A protein surface that mixes exposed hydrocarbon with charged side chains poses a double problem: a binder must cover the greasy parts without stranding charges away from water. The site here is such a surface, formed mostly by strands of an Sm domain-containing protein from the TACK group of archaea.

Target sequence: MEMSKYSEQDDMTAKNPLSVIFKHVGSTITVVLKSGEKYTGILSKVDNYMNLLIDEAIEEYGDKTTRYGRVLIRGNNILYIQLNKL

The starting binder is an antibody Fv: VH: QVQLVQSGAEVKKPGSSVKVSCKASGYTSSDYVDSWVRQAPGQGLEWMGRILPLFDDTNYAQKFQGRVTITADKSTSTAYMELSSLRSEDTAVYYCARIGLDFPGGELNEYWGQGTTVTVSS VL: QSVLTQPPSASGTPGQRVTISCSGSSSKIRRARFNWYQQLPGTAPKLLIYDNNKRPRGVPDRFSGSKSGTSASLAISGLQSEDEADYYCAAQPGPLSPWVFGGGIKLTVL

Predicted complex (target, then binder):
């Protein structure tokens, strides 16, 4: 996908992390929790508190990998989100 | 004090439907999952499905897929389970259970309704 | 086919310590949180242990839980006649996942 389509309004959207996350609904994302778990899957839904539903979620924790399917991630547990990654 | 109150017992004919309600009072958590679990006479507990009202997201056990519908009304803190095409094997006590999700480092909030007896007989 | 296996029955005498087991074999439940439920005849299940080893407020400390891999245990010390009930283990791999129940175990207090 062409990333150069972002405009100056995208700069203002980038200052609002929630707006950036909403644009990635339907895309694969990676979410790392404060407790150390890493979830990779398709972002299905997000709300105004950055609670996330992730489809086909794969959890990585230490050297263990677990497939969960659909997972709810609470916004207050998120350390960071990696967008547009495999 | 939190209390889950379910609708009353029902006697149903085969082929009909039943809708059981589960209303929470005294519950302060805004984020929760409502699960439905049934128990046939003399049998163990069987999970039927759940709803996450936050996103109106449902998941049903494969055995009940196509016959069960779980819904919620957040404004009244009430969940509903509807089971269609009833058979004699659906005779059971139906329980709702609510689990709070907005509980960082705190005590688990899990509550069970009193159960609703559904009898399916010809 | 995630199944939790419990022995069908157990017994003990008042004052004794009994341990009730729950065994799973699926890798899906390795990270699962185990709950234990007590069910008296004609009543709803009552949560005794959540998150493997935690007790809700109001549950006596003579009830304790533990987990090892895909298996869980409930220990009841100082057994009392009122502990005669059915006990179920349950596992949930993730918060939105289906509950996996054991078949239940009838505890008789002699």
């Amino acid at each position: 996908m062409e990333m150069s389509k972002y405009s100056e309004q995208d700069d203002m959207t980038a200052k609002n992390p929630l707006s950036v996350i909403f644009k990635h609904v339907g895309s694969t994302i990676t979410v790392v929790l404060k407790s150390g778990e890493k979830y990779t899957g398709i972002l299905s839904k997000v709300d105004n508190y950055m609670n996330l539903l992730i489809d086909e979620a794969i959890e990585e924790y230490g050297d263990k990998t677990t497939r969960y399917g659909r997972v709810l991630i609470r916004g207050n547990n998120i350390l960071y989100i990696q967008l547009n990654k495999l | 004090q939190v209390q889950l109150v379910q609708s009353g017992a029902e006697v149903k004919k085969p082929g009909s439907s039943v809708k059981v309600s589960c209303k929470a009072s005294g519950y302060t958590s805004s984020d929760y999952v409502d699960s439905w679990v049934r128990q046939a006479p003399g049998q163990g507990l069987e999970w039927m499905g759940r709803i996450l009202p936050l996103f109106d997201d449902t998941n049903y056990a494969q055995k009940f897929q196509g016959r069960v519908t779980i819904t919620a009304d957040k404004s009244t803190s009430t969940a509903y389970m509807e089971l269609s095409s009833l058979r004699s094997e659906d005779t059971a006590v139906y329980y709702c259970a609510r689990i709070g999700l907005d509980f960082p480092g705190g005590e688990l909030n899990e509550y069970w309704g009193q159960g609703t007896t559904v009898t399916v007989s010809s | 086919q995630s199944v939790l296996t419990q022995p069908p029955s157990a017994s003990g005498t008042p004052g004794q310590r009994v341990t009730i087991s729950c065994s799973g074999s699926s890798s899906k439940i390795r990270r699962a949180r185990f709950n234990w439920y007590q069910q008296l005849p004609g009543t709803a299940p009552k949560l005794l242990i959540y998150d493997n080893n935690k007790r809700p407020r109001g549950v006596p400390d003579r009830f304790s839980g533990s987990k090892s891999g895909t298996s869980a245990s409930l220990a009841i010390s100082g057994l009392q006649s009122e502990d005669e009930a059915d006990y179920y283990c349950a596992a949930q791999p993730g918060p939105l996942s289906p509950w996996v129940f054991g078949g239940g175990i009838k505890l008789t207090v002699l």

Binder residues are marked HC (heavy chain) or LC (light chain), unmarked residues belong to the target, and numbering is sequential along each chain. All structures and outcomes are computed estimates, not measurements. Each trial modifies the best design so far, the incumbent, which is replaced only when predicted binding improves.

Does branching matter at HC L52, which grazes target L53 and L72? Trial 1 makes HC L52→I.

Result: Predicted binding is sharply reduced. Isoleucine rests against L53, while HC L101 picks up L72. Branching nearer the backbone may fit poorly here.

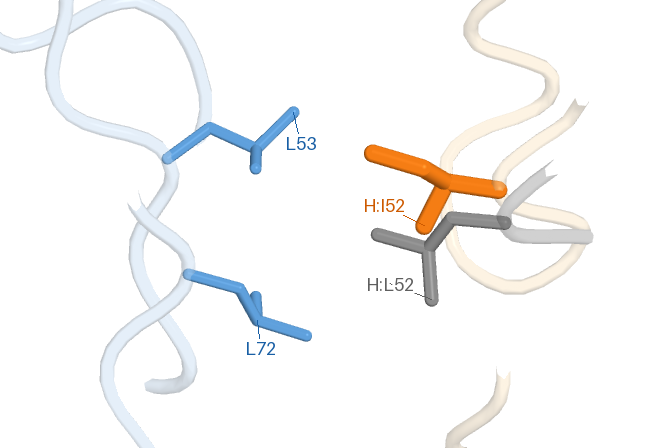
HC L52→I, with the old side chain gray, the new one orange, and target L53 and L72 blue. Dashes in these pictures mark polar contacts in a single prediction; the text counts only contacts that most of the models share.

What does HC P104→L do at a CDR-H3 position with no lasting target contact?

Result: Predicted binding is essentially unchanged. Leucine finds no partner either.

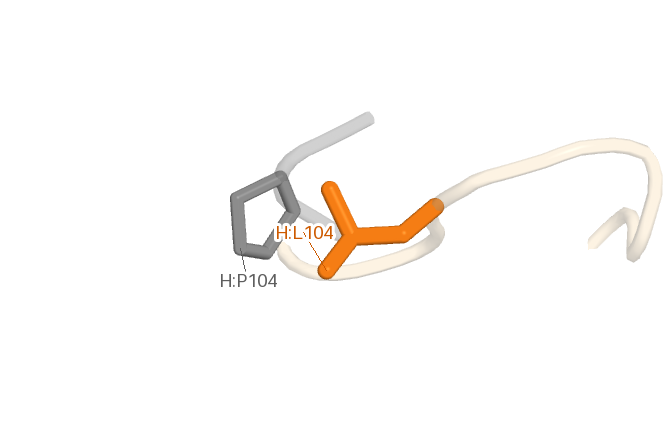
HC P104→L, with no target residue close enough to draw.

HC D57 lies against L53 and forms a salt bridge with R70. How does the neutral replacement HC D57→Q fare?

Result: The change is computed to be strongly unfavorable. No reliable pose emerges, plausibly because the longer, uncharged glutamine cannot replace the salt bridge.

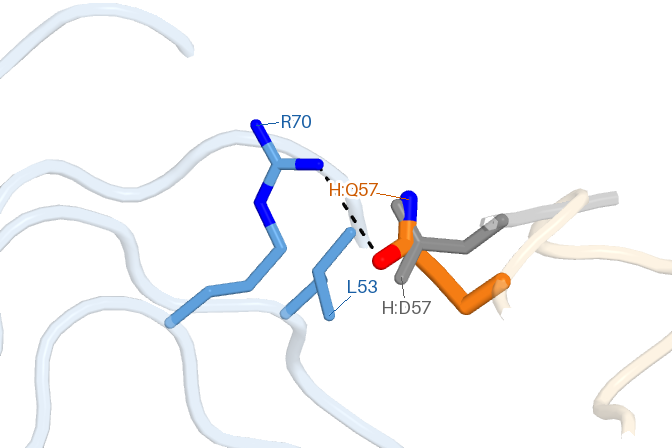
HC D57→Q beside target L53 and R70.

What if the noncontacting HC P104 becomes polar, through HC P104→T?

Result: Expected affinity stays about level. Threonine remains off the target, and HC R50 now sits near the similarly charged R70.

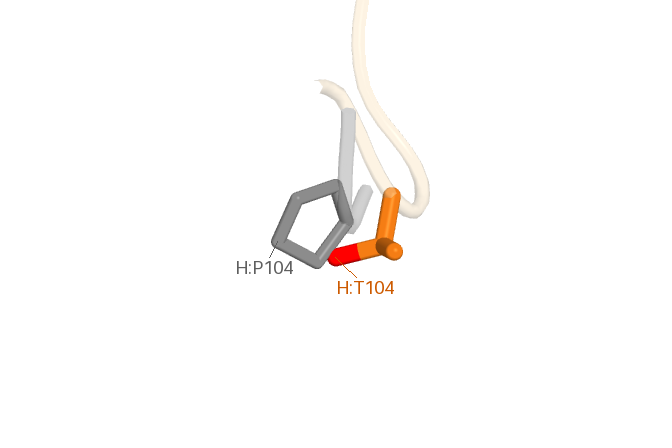
HC P104→T, with no target residue in range.

Its neighbor HC F103 also lacks a lasting contact. What follows from HC F103→P?

Result: Predicted binding is improved, and this design becomes the incumbent. Proline does not engage the target, but LC P95 now meets Y68. Restricting the CDR-H3 backbone may help indirectly.

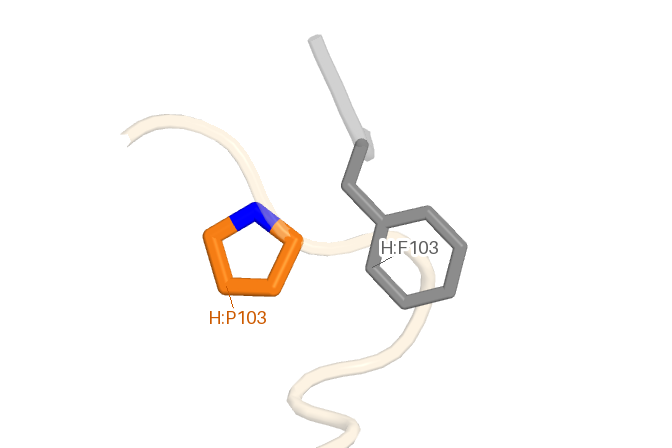
HC F103→P, with no target residue nearby.

HC S29, in CDR-H1, has no regular target partner. Does added bulk, HC S29→Y, make a difference?

Result: The change is computed to be roughly neutral. Tyrosine gains no contact, and LC P95 leaves Y68.

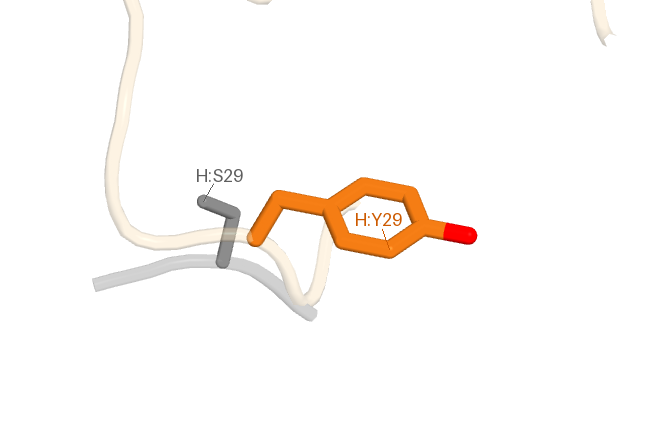
HC S29→Y, with no target residue in range.

HC P104 still has no lasting contact. How does HC P104→L fare in the present incumbent?

Result: It is expected to reduce affinity greatly. Leucine only brushes N77. The same change is neutral beside HC F103, so the adjacent prolines may shape the loop together: tolerance depends on context.

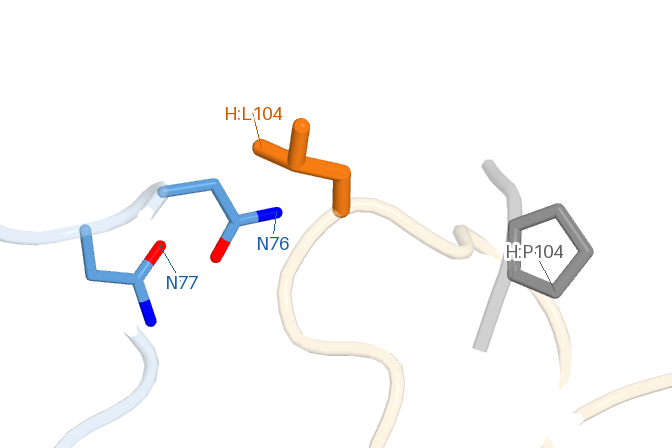
HC P104→L near target N76 and N77.

LC L96 rests on R70 and V71. What happens when LC L96→D puts an acid there?

Result: This is predicted to destabilize the complex severely, and the pose becomes uncertain. Despite the nearby arginine, the spot probably calls for nonpolar packing.

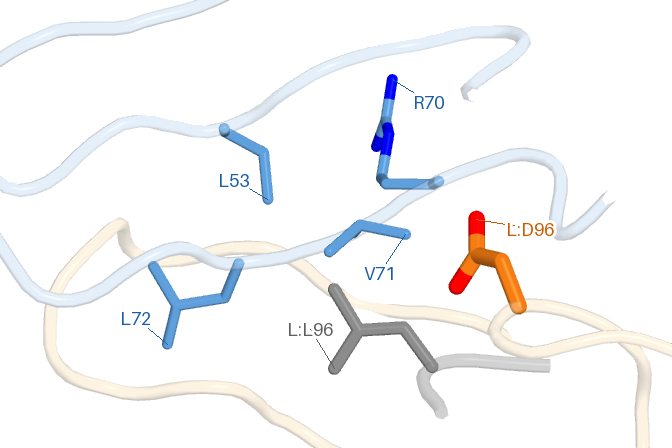
LC L96→D among target L53, R70, V71 and L72.

HC L54 covers N51 and L72. What does shortening it, HC L54→V, do?

Result: Predicted binding is much reduced. Valine holds neither contact, and LC P95 loses Y68. The shorter side chain apparently cannot span the gap.

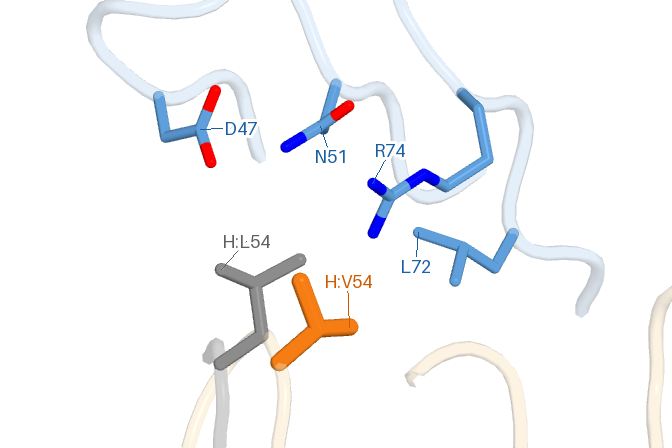
HC L54→V with target D47, N51, L72 and R74.

HC S30 just reaches R74. How does an aromatic ring, HC S30→Y, compare?

Result: Modelled affinity is about the same. Tyrosine makes no persistent contact.

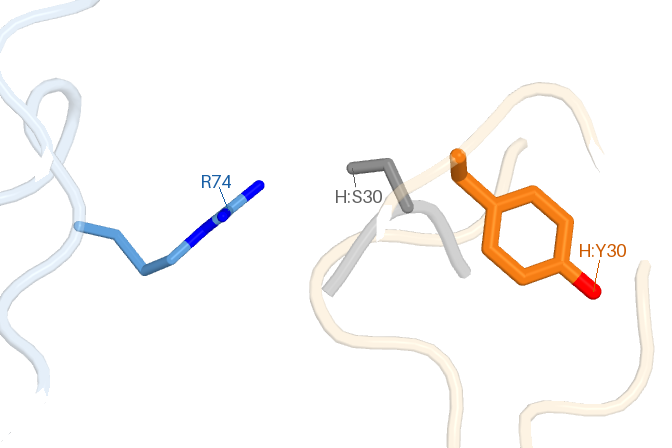
HC S30→Y near target R74.

HC L52 still lightly touches L53 and L72. What does HC L52→I do with HC P103 in place?

Result: Again it is computed to be strongly unfavorable, now without a dependable pose. Such light contacts hardly explain the penalty, though the repeat suggests that leucine's shape matters.

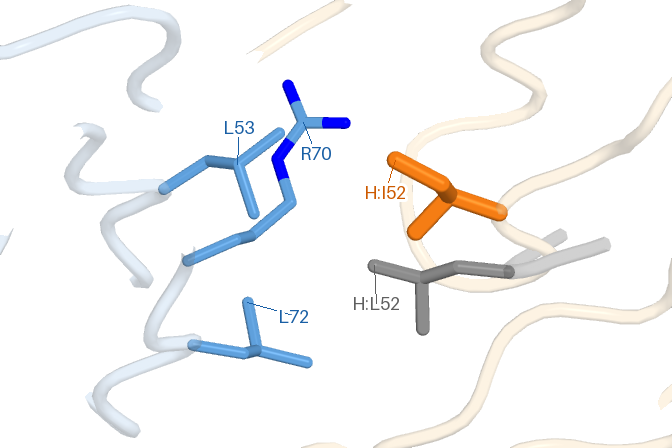
HC L52→I with target L53, R70 and L72.

HC D31 leans on R74 in a salt bridge. What comes of an amide there, HC D31→Q?

Result: A large loss of affinity is expected. The binder shifts, and glutamine lands on D47 and Y49. LC L96 gains L72, but HC L54 loses N51 and L72, and HC F55 loses N51. The bridge may help position the whole interface.

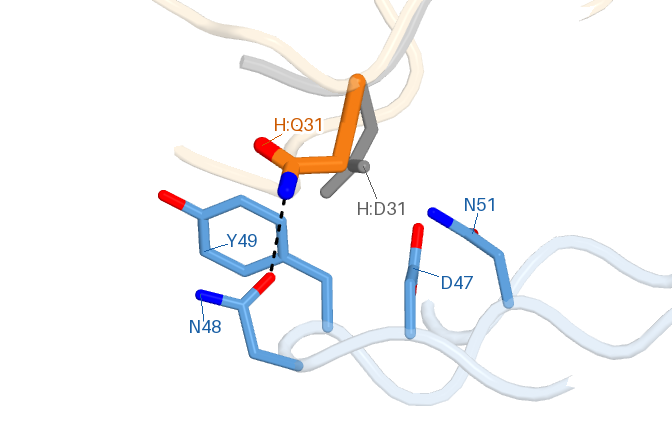
HC D31→Q with target D47, N48, Y49 and N51.

Returning to the leucine against R70 and V71, what is the effect of LC L96→V?

Result: Predicted binding is practically unchanged. In a shifted pose, valine meets V71 and L72, and LC R30 reaches K64 and T66, while HC L54 loses L72 and LC P95 loses Y68. Compared with aspartate, this suggests that nonpolar character matters more here than exact size.

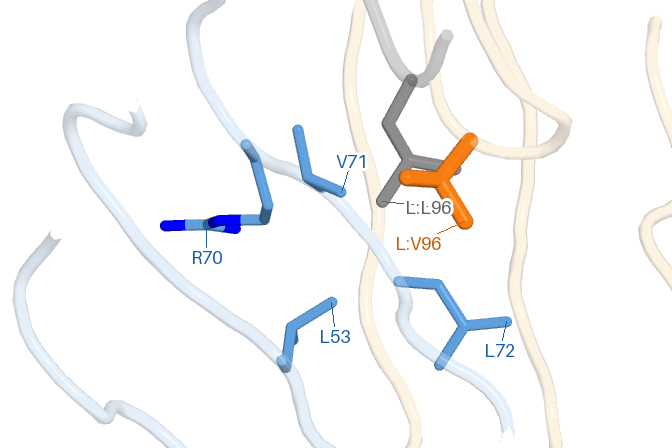
LC L96→V among target L53, R70, V71 and L72.

HC F55 nestles among K45, V46, D47, N51, L53 and L72, with a backbone hydrogen bond to K45. What does HC F55→T do?

Result: The complex is predicted to be greatly destabilized, with no trustworthy pose. Threonine is probably too small to replace the ring's broad packing.

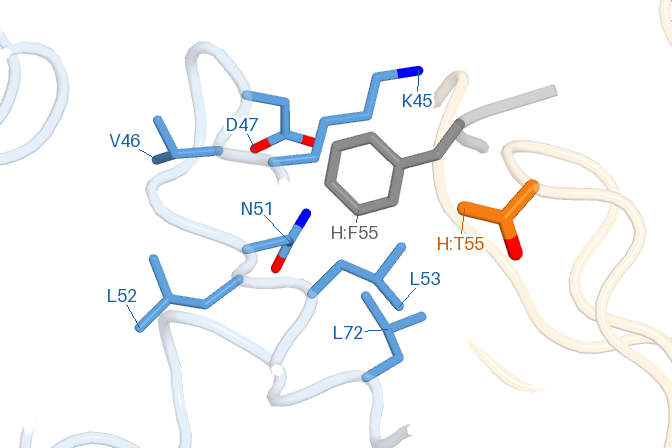
HC F55→T with target K45, V46, D47, N51, L53 and L72.

How does HC L54→S, a small polar substitute for the leucine on N51 and L72, turn out?

Result: It is computed to be highly unfavorable, and the binder cannot be placed reliably. Since nonpolar valine also fares badly, lost reach is the likely common cause.

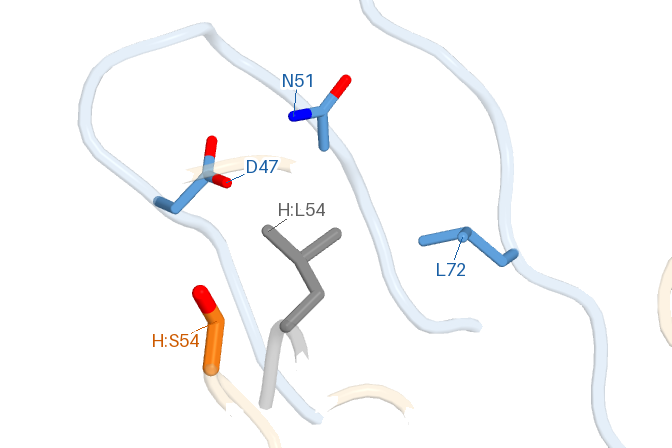
HC L54→S near target D47, N51 and L72.

What if HC D31→K reverses the charge paired with R74?

Result: Predicted binding falls steeply. Lysine sits near the positive R74, the pose moves, HC L54 loses N51 and LC P95 loses Y68. Both replacements at this position point to a need for negative charge.

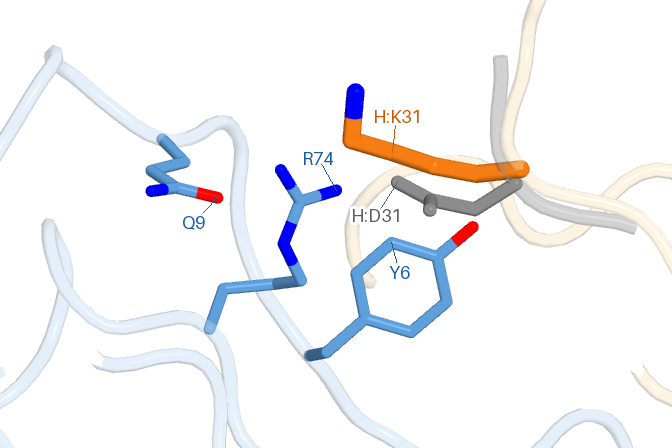
HC D31→K with target Y6, Q9 and R74.

HC S30 skims R74, while LC P93 has no lasting contact. What do HC S30→N and LC P93→E do together?

Result: The pair is expected to enhance affinity, and both enter the incumbent. Asparagine has no consistent partner, but LC E93 and LC R33 settle against Y68 as LC P95 leaves it. Better coverage of that tyrosine may contribute, although neither change can be credited alone.

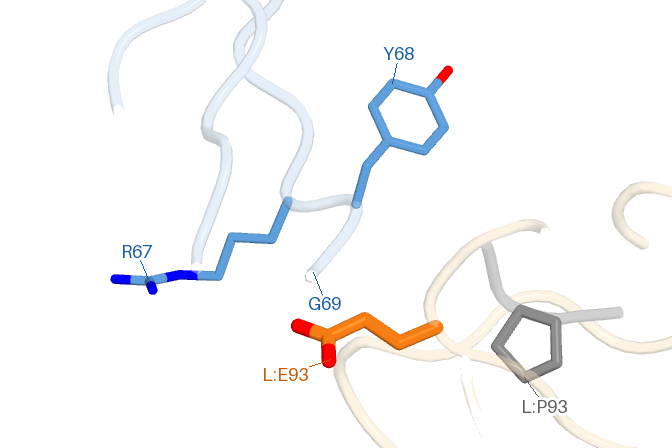
LC P93→E beside target R67, Y68 and G69.

HC E107, in CDR-H3, makes no persistent target contact. What does removing its side chain, HC E107→G, do?

Result: The change is predicted to stabilize the complex and is kept. Glycine stays off the target, yet HC P104 now lies against L33 and Y39, and HC N30 hydrogen-bonds to R74. Added backbone freedom, or the loss of charge, may let the loop settle closer.

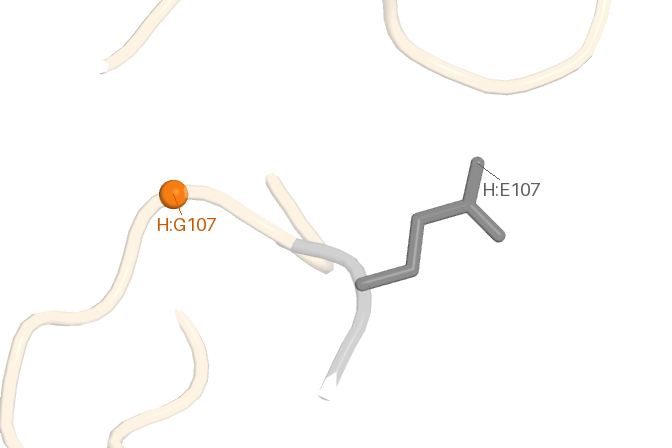
HC E107→G, with no target residue close enough to draw.

The best design carries HC S30→N, HC F103→P, HC E107→G and LC P93→E, and its predicted binding is greatly improved over the start.

Final sequences: VH: QVQLVQSGAEVKKPGSSVKVSCKASGYTSNDYVDSWVRQAPGQGLEWMGRILPLFDDTNYAQKFQGRVTITADKSTSTAYMELSSLRSEDTAVYYCARIGLDPPGGGLNEYWGQGTTVTVSS VL: QSVLTQPPSASGTPGQRVTISCSGSSSKIRRARFNWYQQLPGTAPKLLIYDNNKRPRGVPDRFSGSKSGTSASLAISGLQSEDEADYYCAAQEGPLSPWVFGGGIKLTVL

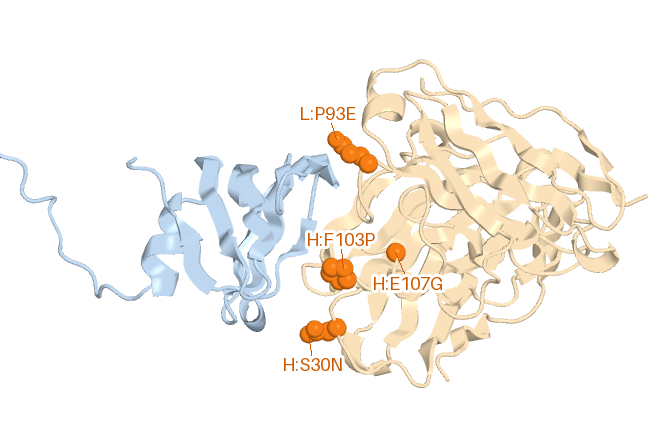
The final complex, with the target pale blue, the binder pale orange and the changed side chains as orange spheres.

For this target, the predictions favor a hydrophobic CDR-H2 patch over N51, L53 and L72, built from the leucines HC L52 and HC L54 and the aromatic HC F55. They favor acids on either side, with HC D31 facing R74 and HC D57 pairing with R70 and K45. LC position 96 suits a nonpolar side chain against V71, either leucine or valine.

Around that core, the modelled gains come from positions that start with little or no contact. In CDR-H3, HC P103 and HC G107 are favored, with HC P104 retained against L33, Y39 and I73. HC N30 near R74 and LC E93 on Y68 are supported as a pair. The predictions argue against removing either central acid, shrinking or rebranching the CDR-H2 hydrophobes, placing an acid at LC position 96, and assuming that a tolerated change stays tolerated once its neighbor differs.